User: How does a small protein grip a site that mixes charged side chains with hydrophobic loop residues? My target is an N-acetyltransferase domain-containing protein.

Target: MIKFISADDVLPLRNTILREGRLTLDECRFKGDDGESAFHLGYYAGDELVCVASFHLQQHPEFEGAGYQLRGMATAATYQGKGIGNQLVNFAIVYMRGQKVNYVWCNARKVAAKFYASLGFEIISEEFDIPGIGPHYVMYLKIQ

Starting minibinder: QPRREYTAEEIAELYEEAKANPGNPELKRRFVRVMEENREAARELIEKYYDADEVINFYRRAKR

The predicted pose of the binder on its target:
């Protein structure tokens, strides 16, 4: 079941999945998590929160109109590869369309690019390396 | 100088200085070099001291 959740609720999975459990929960916060137009989604398997994503109202410099940046996409290891992330992001796309948002974008790790491409995101940059993190693309989806 | 180890906090200070002084391209070049020479500290900066995507976007543009 997909729910809107708090900025605090996303932090455990961000830590476990994106930071290998190495940080405190407070260290997993992103600037903008508490922004007025920011929203966070969670997928629950029973009572267990197994997938999270955060959306910040943040225009990308190269595009016009209202845009959300997708951040902190994380799925619990035992629930990966089951289409849960696709369901959660598709829910967000429908929601943003109803809010007259023009696009959503992300800095996608290269290893996740196929996931975003399956949702209709397009690669719009050359591959770039982030020191200590690895290769990335900027990926973009126009919301119609 | 090239082998001086930077902490994540020191890289954050360089990032803020470079961001605040766009008319001085040497600061952007230094930030890029320091990030690339101090990969573990750069990872820490990205992961816990700054909004990762803002730093990533700045780094990407500064490399151009």
């Amino acid at each position: 079941m997909i729910k809107f959740i708090s900025a605090d609720d996303v932090l455990p999975l961000r830590n476990t999945i994106l930071r290998e459990g190495r940080l405190t929960l407070d260290e997993c916060r992103f600037k903008g998590d508490d922004g007025e137009s920011a929203f966070h989604l969670g997928y629950y398997a029973g009572d267990e929160l197994v997938c999270v994503a955060s959306f910040h109202l943040q225009q990308h410099p190269e595009f016009e109109g209202a845009g959300y940046q997708l951040r902190g996409m994380a799925t619990a290891a035992t629930y990966q590869g089951k289409g849960i992330g696709n369901q959660l992001v598709n829910f967000a796309i429908v929601y943003m369309r109803g809010q007259k948002v023009n696009y959503v974008w992300c800095n996608a790790r290269k290893v996740a690019a196929k996931f975003y491409a399956s949702l209709g995101f397009e690669i719009i940059s050359e591959e770039f390396d982030i020191p200590g993190i690895g290769p990335h693309y900027v990926m973009y989806l126009k919301i119609q | 100088q090239p082998r001086r180890e930077y902490t994540a906090e020191e890289i954050a200070e360089l990032y803020e200085e470079a961001k605040a002084n766009p008319g001085n391209p040497e600061l952007k070049r230094r930030f890029v070099r320091v990030m690339e020479e101090n990969r573990e500290a750069a990872r820490e900066l990205i992961e816990k001291y700054y909004d990762a995507d803002e730093v990533i976007n700045f780094y990407r543009r500064a490399k151009r």

Expert: It has to cover nonpolar surface while finding partners for the charges it takes out of water. All structures and outcomes here come from computation, not experiment.

User: Is mutating the binder's aspartate 53 to serine harmful or helpful?

Expert: Harmful, by prediction. Asp53, in helix 4, forms a salt bridge with target Arg71 and hydrogen bonds to target Gln69 and Asn107. Short, uncharged serine probably cannot sustain this network, though the mutant cannot be placed reliably.

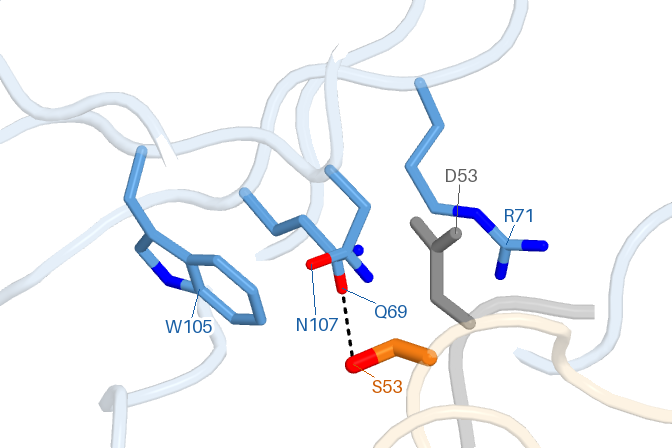
Aspartate 53 to serine near target Gln69, Arg71 and Asn107, with the old side chain gray, the new orange and target residues blue. Each close-up shows one of several predicted models, with close polar atoms joined by dashes; the text follows the consensus of the predictions, so the two can differ.

User: Would arginine 43 to lysine be an upgrade?

Expert: More of a wash, as modelled, so arginine stays. Lysine keeps helix 3 against target Gly132 and Ile133, still near the like charge of target Arg22. The lost salt bridge to target Glu20 apparently matters little.

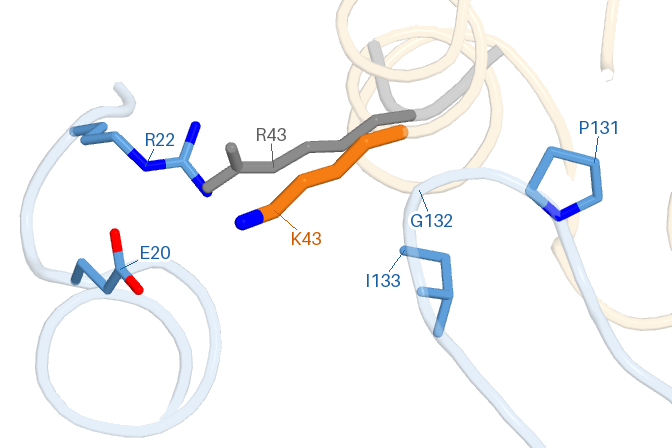
Arginine 43 to lysine, with target Glu20, Arg22 and Ile133.

User: Would arginine 39 to tyrosine plus isoleucine 46 to valine raise or lower binding?

Expert: Lower it, the predictions say. In helix 3, tyrosine lies against target Pro131 and Gly132 but gives up the salt bridge to target Asp129, while the smaller valine still reaches target Ile133. Either mutation could be responsible.

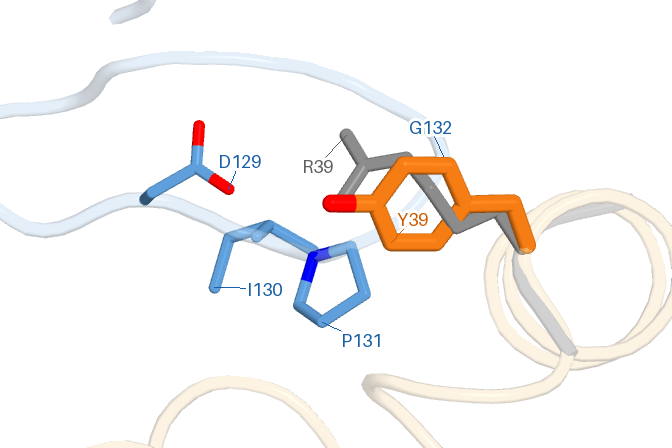
Arginine 39 to tyrosine, with target Asp129, Pro131 and Gly132.

User: I'm considering ordering arginine 39 to tryptophan. Is it better or worse than the running best?

Expert: Far worse; predicted binding drops sharply. Its placement is uncertain, but tryptophan cannot replace the charge pairing with target Asp129 and may be too bulky beside target Pro131.

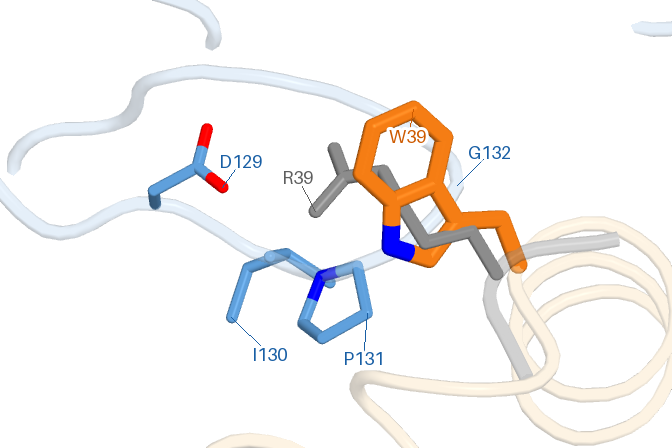
Arginine 39 to tryptophan, with target Asp129 and Pro131.

User: Label alanine 42 to valine as gain, loss or neutral.

Expert: A predicted loss. Both side chains rest on target Pro131, so the contacts don't explain it. Branched valine may suit helix 3 less well.

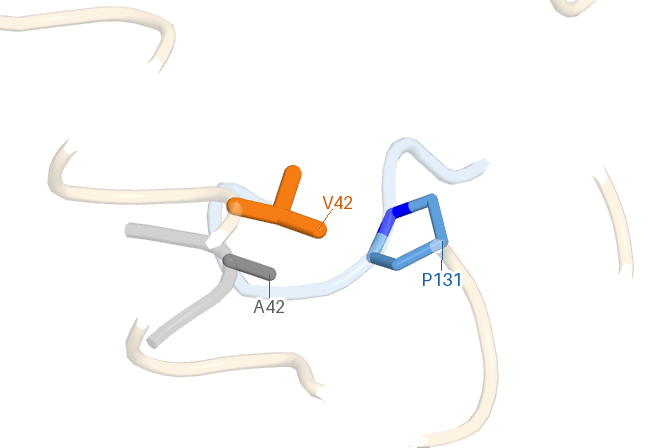
Alanine 42 to valine, with target Pro131.

User: Does aspartate 51 to glutamine harm or help?

Expert: Neither; it is computed as roughly neutral and isn't kept. This loop residue still touches target Lys31 but loses its salt bridge to target Arg71. Binder Glu54 also loses its bridge to target Lys31, and binder Asp53 its packing on target Gln69. Why this costs so little is unclear.

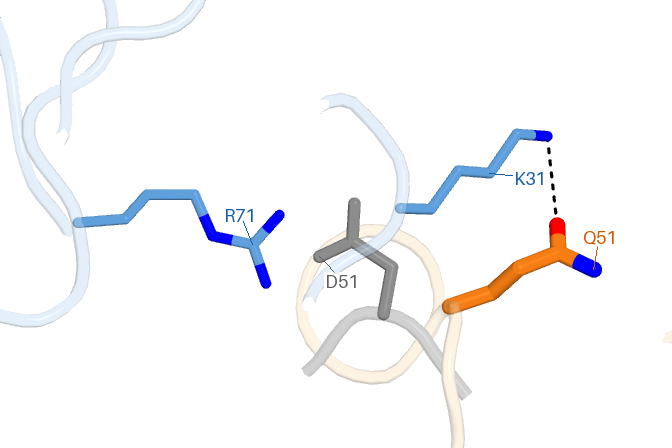
Aspartate 51 to glutamine, with target Lys31 and Arg71.

User: Suppose someone changes alanine 52 to proline. Is that an upgrade?

Expert: Yes, a predicted upgrade, and the new running best. Alanine only grazes target Arg71, whereas proline sits against target Phe30, and binder Glu47 gains contact with target Ile133. Proline's rigid ring may also steady the start of helix 4.

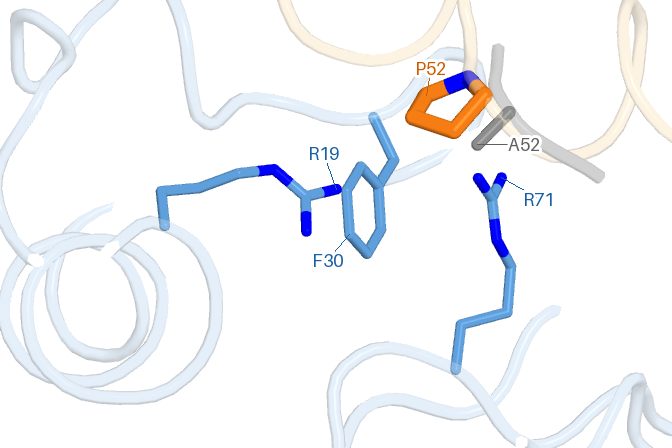
Alanine 52 to proline, with target Phe30 and Arg71.

User: Would asparagine 57 to aspartate plus tyrosine 59 to phenylalanine raise or lower binding?

Expert: They are expected to raise it, and both carry forward. In helix 4, position 57 keeps its hydrogen bond to target Asn107, and position 59 stays on target Ile130 and Pro131. Binder Arg60 adds contact with target Val138. Dropping the hydroxyl may suit that nonpolar patch, but neither mutation can be credited alone.

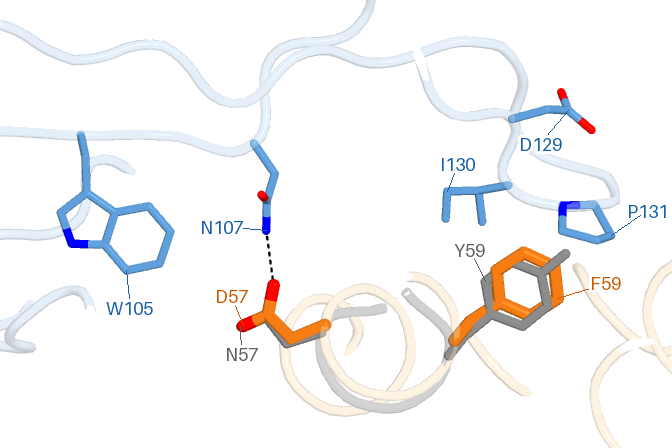
Asparagine 57 to aspartate and tyrosine 59 to phenylalanine, with target Asn107, Ile130 and Pro131.

User: Would an aspartate 53 to asparagine mutant bind better or worse?

Expert: Worse, by prediction. Asparagine preserves the hydrogen bonds to target Gln69 and Asn107 but not the salt bridge to target Arg71, and binder Arg60 leaves target Val138. With shape nearly unchanged, the charge seems to matter.

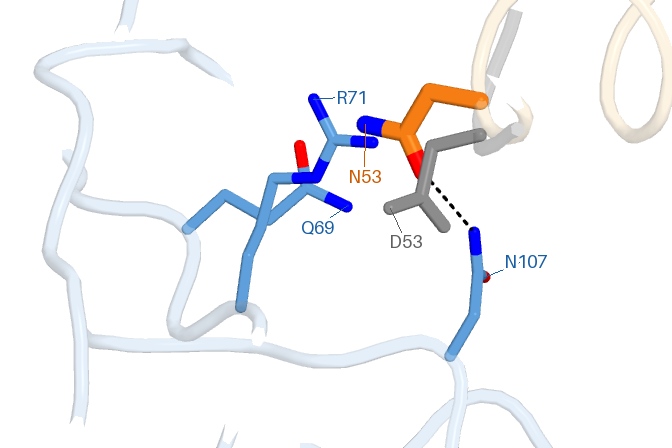
Aspartate 53 to asparagine, with target Gln69, Arg71 and Asn107.

User: Gain, loss or neutral: lysine 48 to tyrosine with arginine 60 to glycine?

Expert: A large predicted loss. Lys48 lies along target Leu23 and Glu27, and Arg60 along target Phe128 and Val138. Glycine removes a side chain and may loosen helix 4, but without a trustworthy structure or separate mutants, the cause stays open.

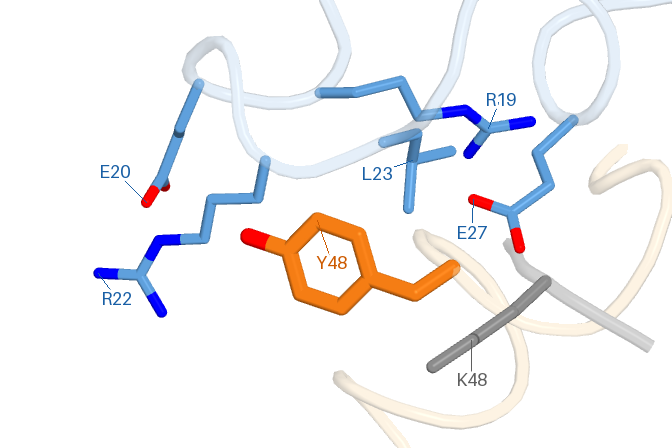
Lysine 48 to tyrosine, with target Leu23 and Glu27.

User: Is arginine 43 to tyrosine with glutamate 47 to aspartate harmful or helpful?

Expert: Very harmful, as modelled. Tyrosine hydrogen bonds to target Arg22, and aspartate pairs with target Arg19 and Arg22, but glutamate's packing on target Arg19 and Ile133 disappears. Binder Lys48, Asp51 and Arg60 also lose contacts, though binder Ile56 reaches target Ile133. The new polar bonds may not repay the lost packing.

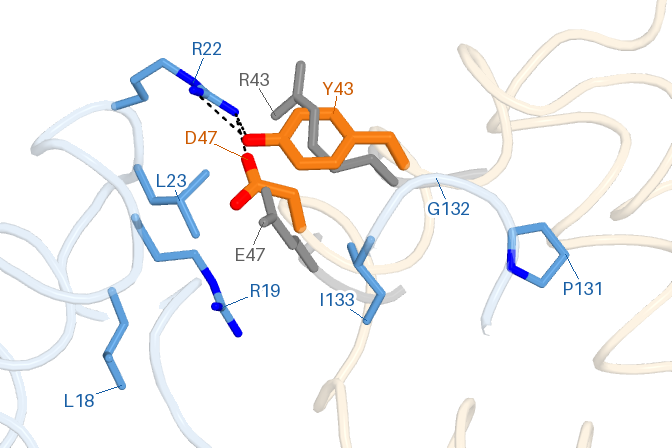
Arginine 43 to tyrosine and glutamate 47 to aspartate, with target Arg19, Arg22 and Ile133.

User: Would arginine 60 to methionine be an upgrade?

Expert: No, a predicted downgrade. Methionine stays on target Phe128 and trades target Val138 for Ile130. Arginine's reach or charge may matter even among these hydrophobic neighbours.

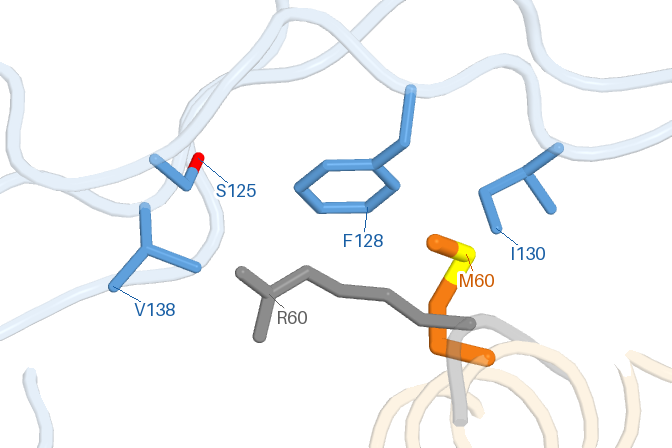
Arginine 60 to methionine, with target Phe128, Ile130 and Val138.

User: Relative to the running best, would isoleucine 56 to leucine raise or lower binding?

Expert: It is expected to lower it. This helix 4 position keeps target Phe128 and Ile130 and adds target Asn107 and His136. The extra contacts may reflect crowding of polar groups rather than a better fit.

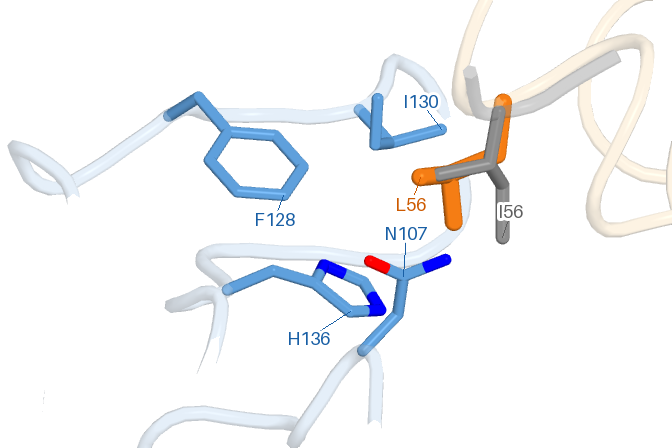
Isoleucine 56 to leucine, with target Asn107, Phe128, Ile130 and His136.

User: If I order lysine 48 to arginine, should I expect better or worse?

Expert: Better; predicted binding improves, making this the running best. From helix 3, arginine still lies on target Leu23 and Glu27, adding a salt bridge to that glutamate and a hydrogen bond to the backbone of target Arg22. Its broad guanidinium group can plausibly serve both partners.

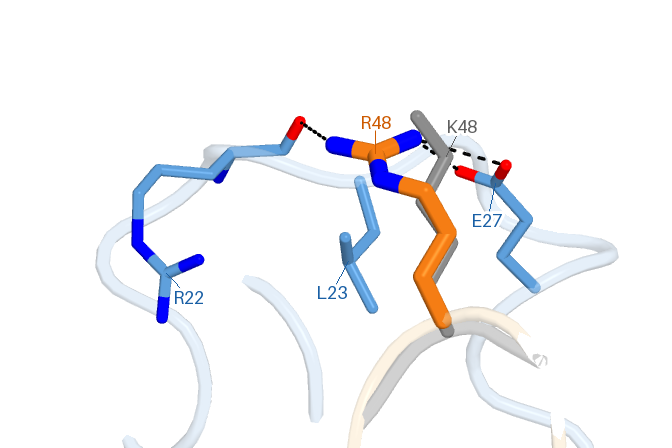
Lysine 48 to arginine, with target Arg22, Leu23 and Glu27.

User: How would you label arginine 39 to glutamate with phenylalanine 59 to tyrosine?

Expert: A computed loss. Glutamate replaces the partner of target Asp129 with a like charge, while tyrosine keeps target Ile130 and Pro131. Binder Glu47 loses a salt bridge to target Arg19, and binder Arg48 its packing on target Glu27. Charge reversal is a plausible cause, but it isn't isolated.

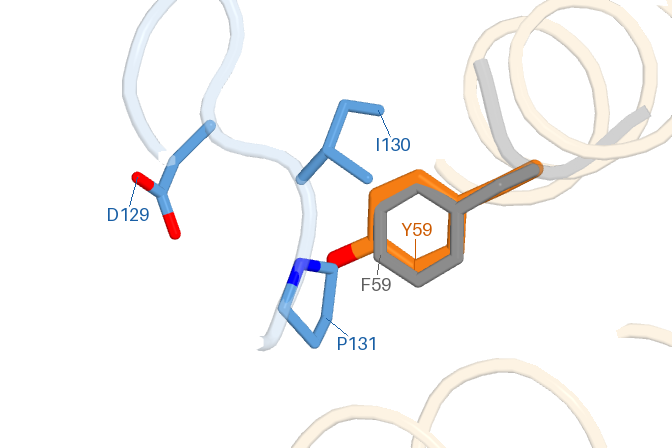
Phenylalanine 59 to tyrosine, with target Ile130 and Pro131.

User: Does arginine 39 to alanine with arginine 43 to tyrosine help or harm?

Expert: It is predicted to do great harm. Alanine loses target Asp129 and scarcely reaches target Pro131, while tyrosine stays on target Gly132 and Ile133. Binder Glu47 and Arg48 also shed contacts, which suggests that helix 3 shifts.

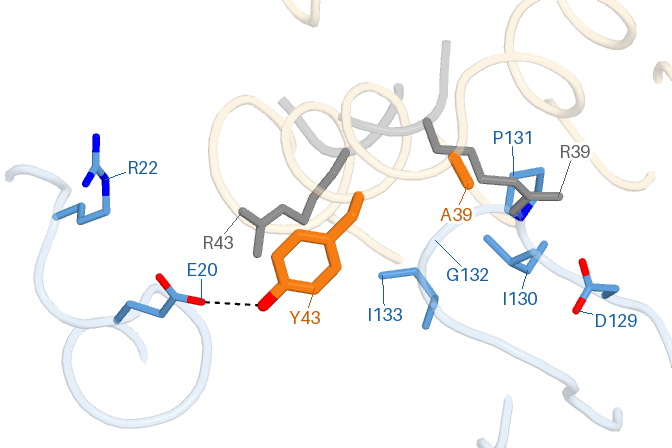
Arginine 39 to alanine and arginine 43 to tyrosine, with target Asp129, Pro131 and Ile133.

User: Suppose I change glutamate 36 to phenylalanine. An upgrade?

Expert: No, a steep predicted downgrade. Glutamate, in helix 2, just brushes target Pro131, while phenylalanine presses on it and on target Asp129. Binder Ile46, Glu47 and Asp51 lose interactions with target Ile133, Arg19 and Lys31 respectively, so the ring may push the binder out of position.

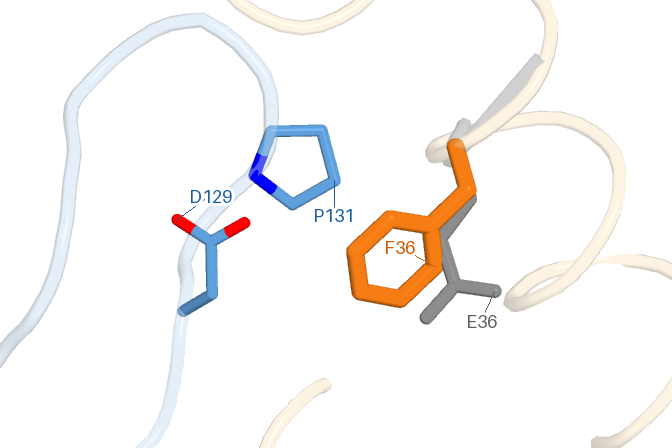
Glutamate 36 to phenylalanine, with target Asp129 and Pro131.

User: Would aspartate 57 to glutamine plus arginine 60 to phenylalanine raise or lower binding?

Expert: Lower it sharply, by prediction. Glutamine loses the hydrogen bond to target Asn107 and finds no lasting partner, while phenylalanine merely keeps target Phe128. Their separate shares are unknown.

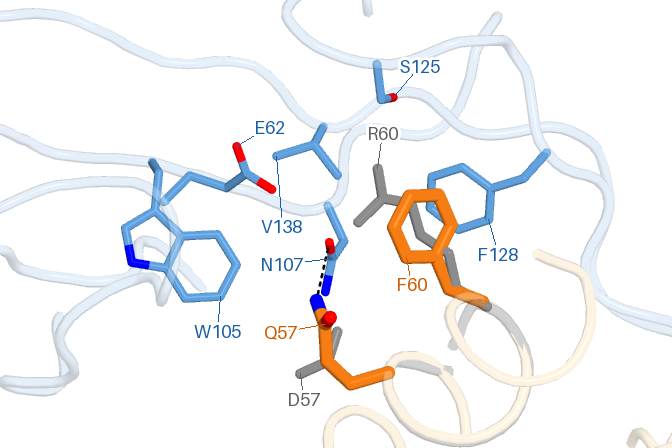
Aspartate 57 to glutamine and arginine 60 to phenylalanine, with target Asn107 and Phe128.

User: Which design is best overall?

Expert: The one combining alanine 52 to proline, asparagine 57 to aspartate, tyrosine 59 to phenylalanine and lysine 48 to arginine. It is predicted to bind far better than the start, with a confidently modelled interface.

Final design: QPRREYTAEEIAELYEEAKANPGNPELKRRFVRVMEENREAARELIERYYDPDEVIDFFRRAKR

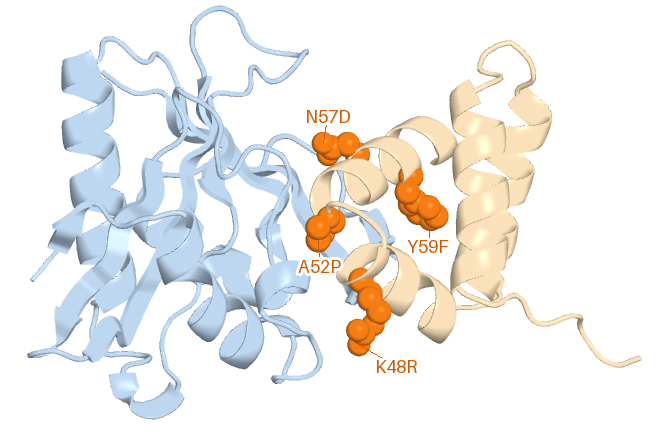
The final complex, with the target pale blue, the binder pale orange and side chains that differ from the start as orange spheres.

User: So what does this target want from a binder?

Expert: The predictions favor matched charges: binder Asp53 for target Arg71, binder Arg39 for target Asp129, binder Glu47 for target Arg19 and Arg22, and binder Arg48 for target Glu27. They also favor fitted nonpolar packing, with binder Pro52 on target Phe30 and binder Ala42, Ile46, Ile56 and Phe59 around the target loop from Ile130 to Ile133. Binder Asp57 supplies a short hydrogen-bonding partner for target Asn107, and binder Arg60 a long side chain over target Phe128.

In the binder, they tolerate lysine at 43 and glutamine at 51. They disfavor removing the charge at 39, 53 or 60, adding bulk at 36 or 42, and leucine at 56, even where a replacement touches more of the target.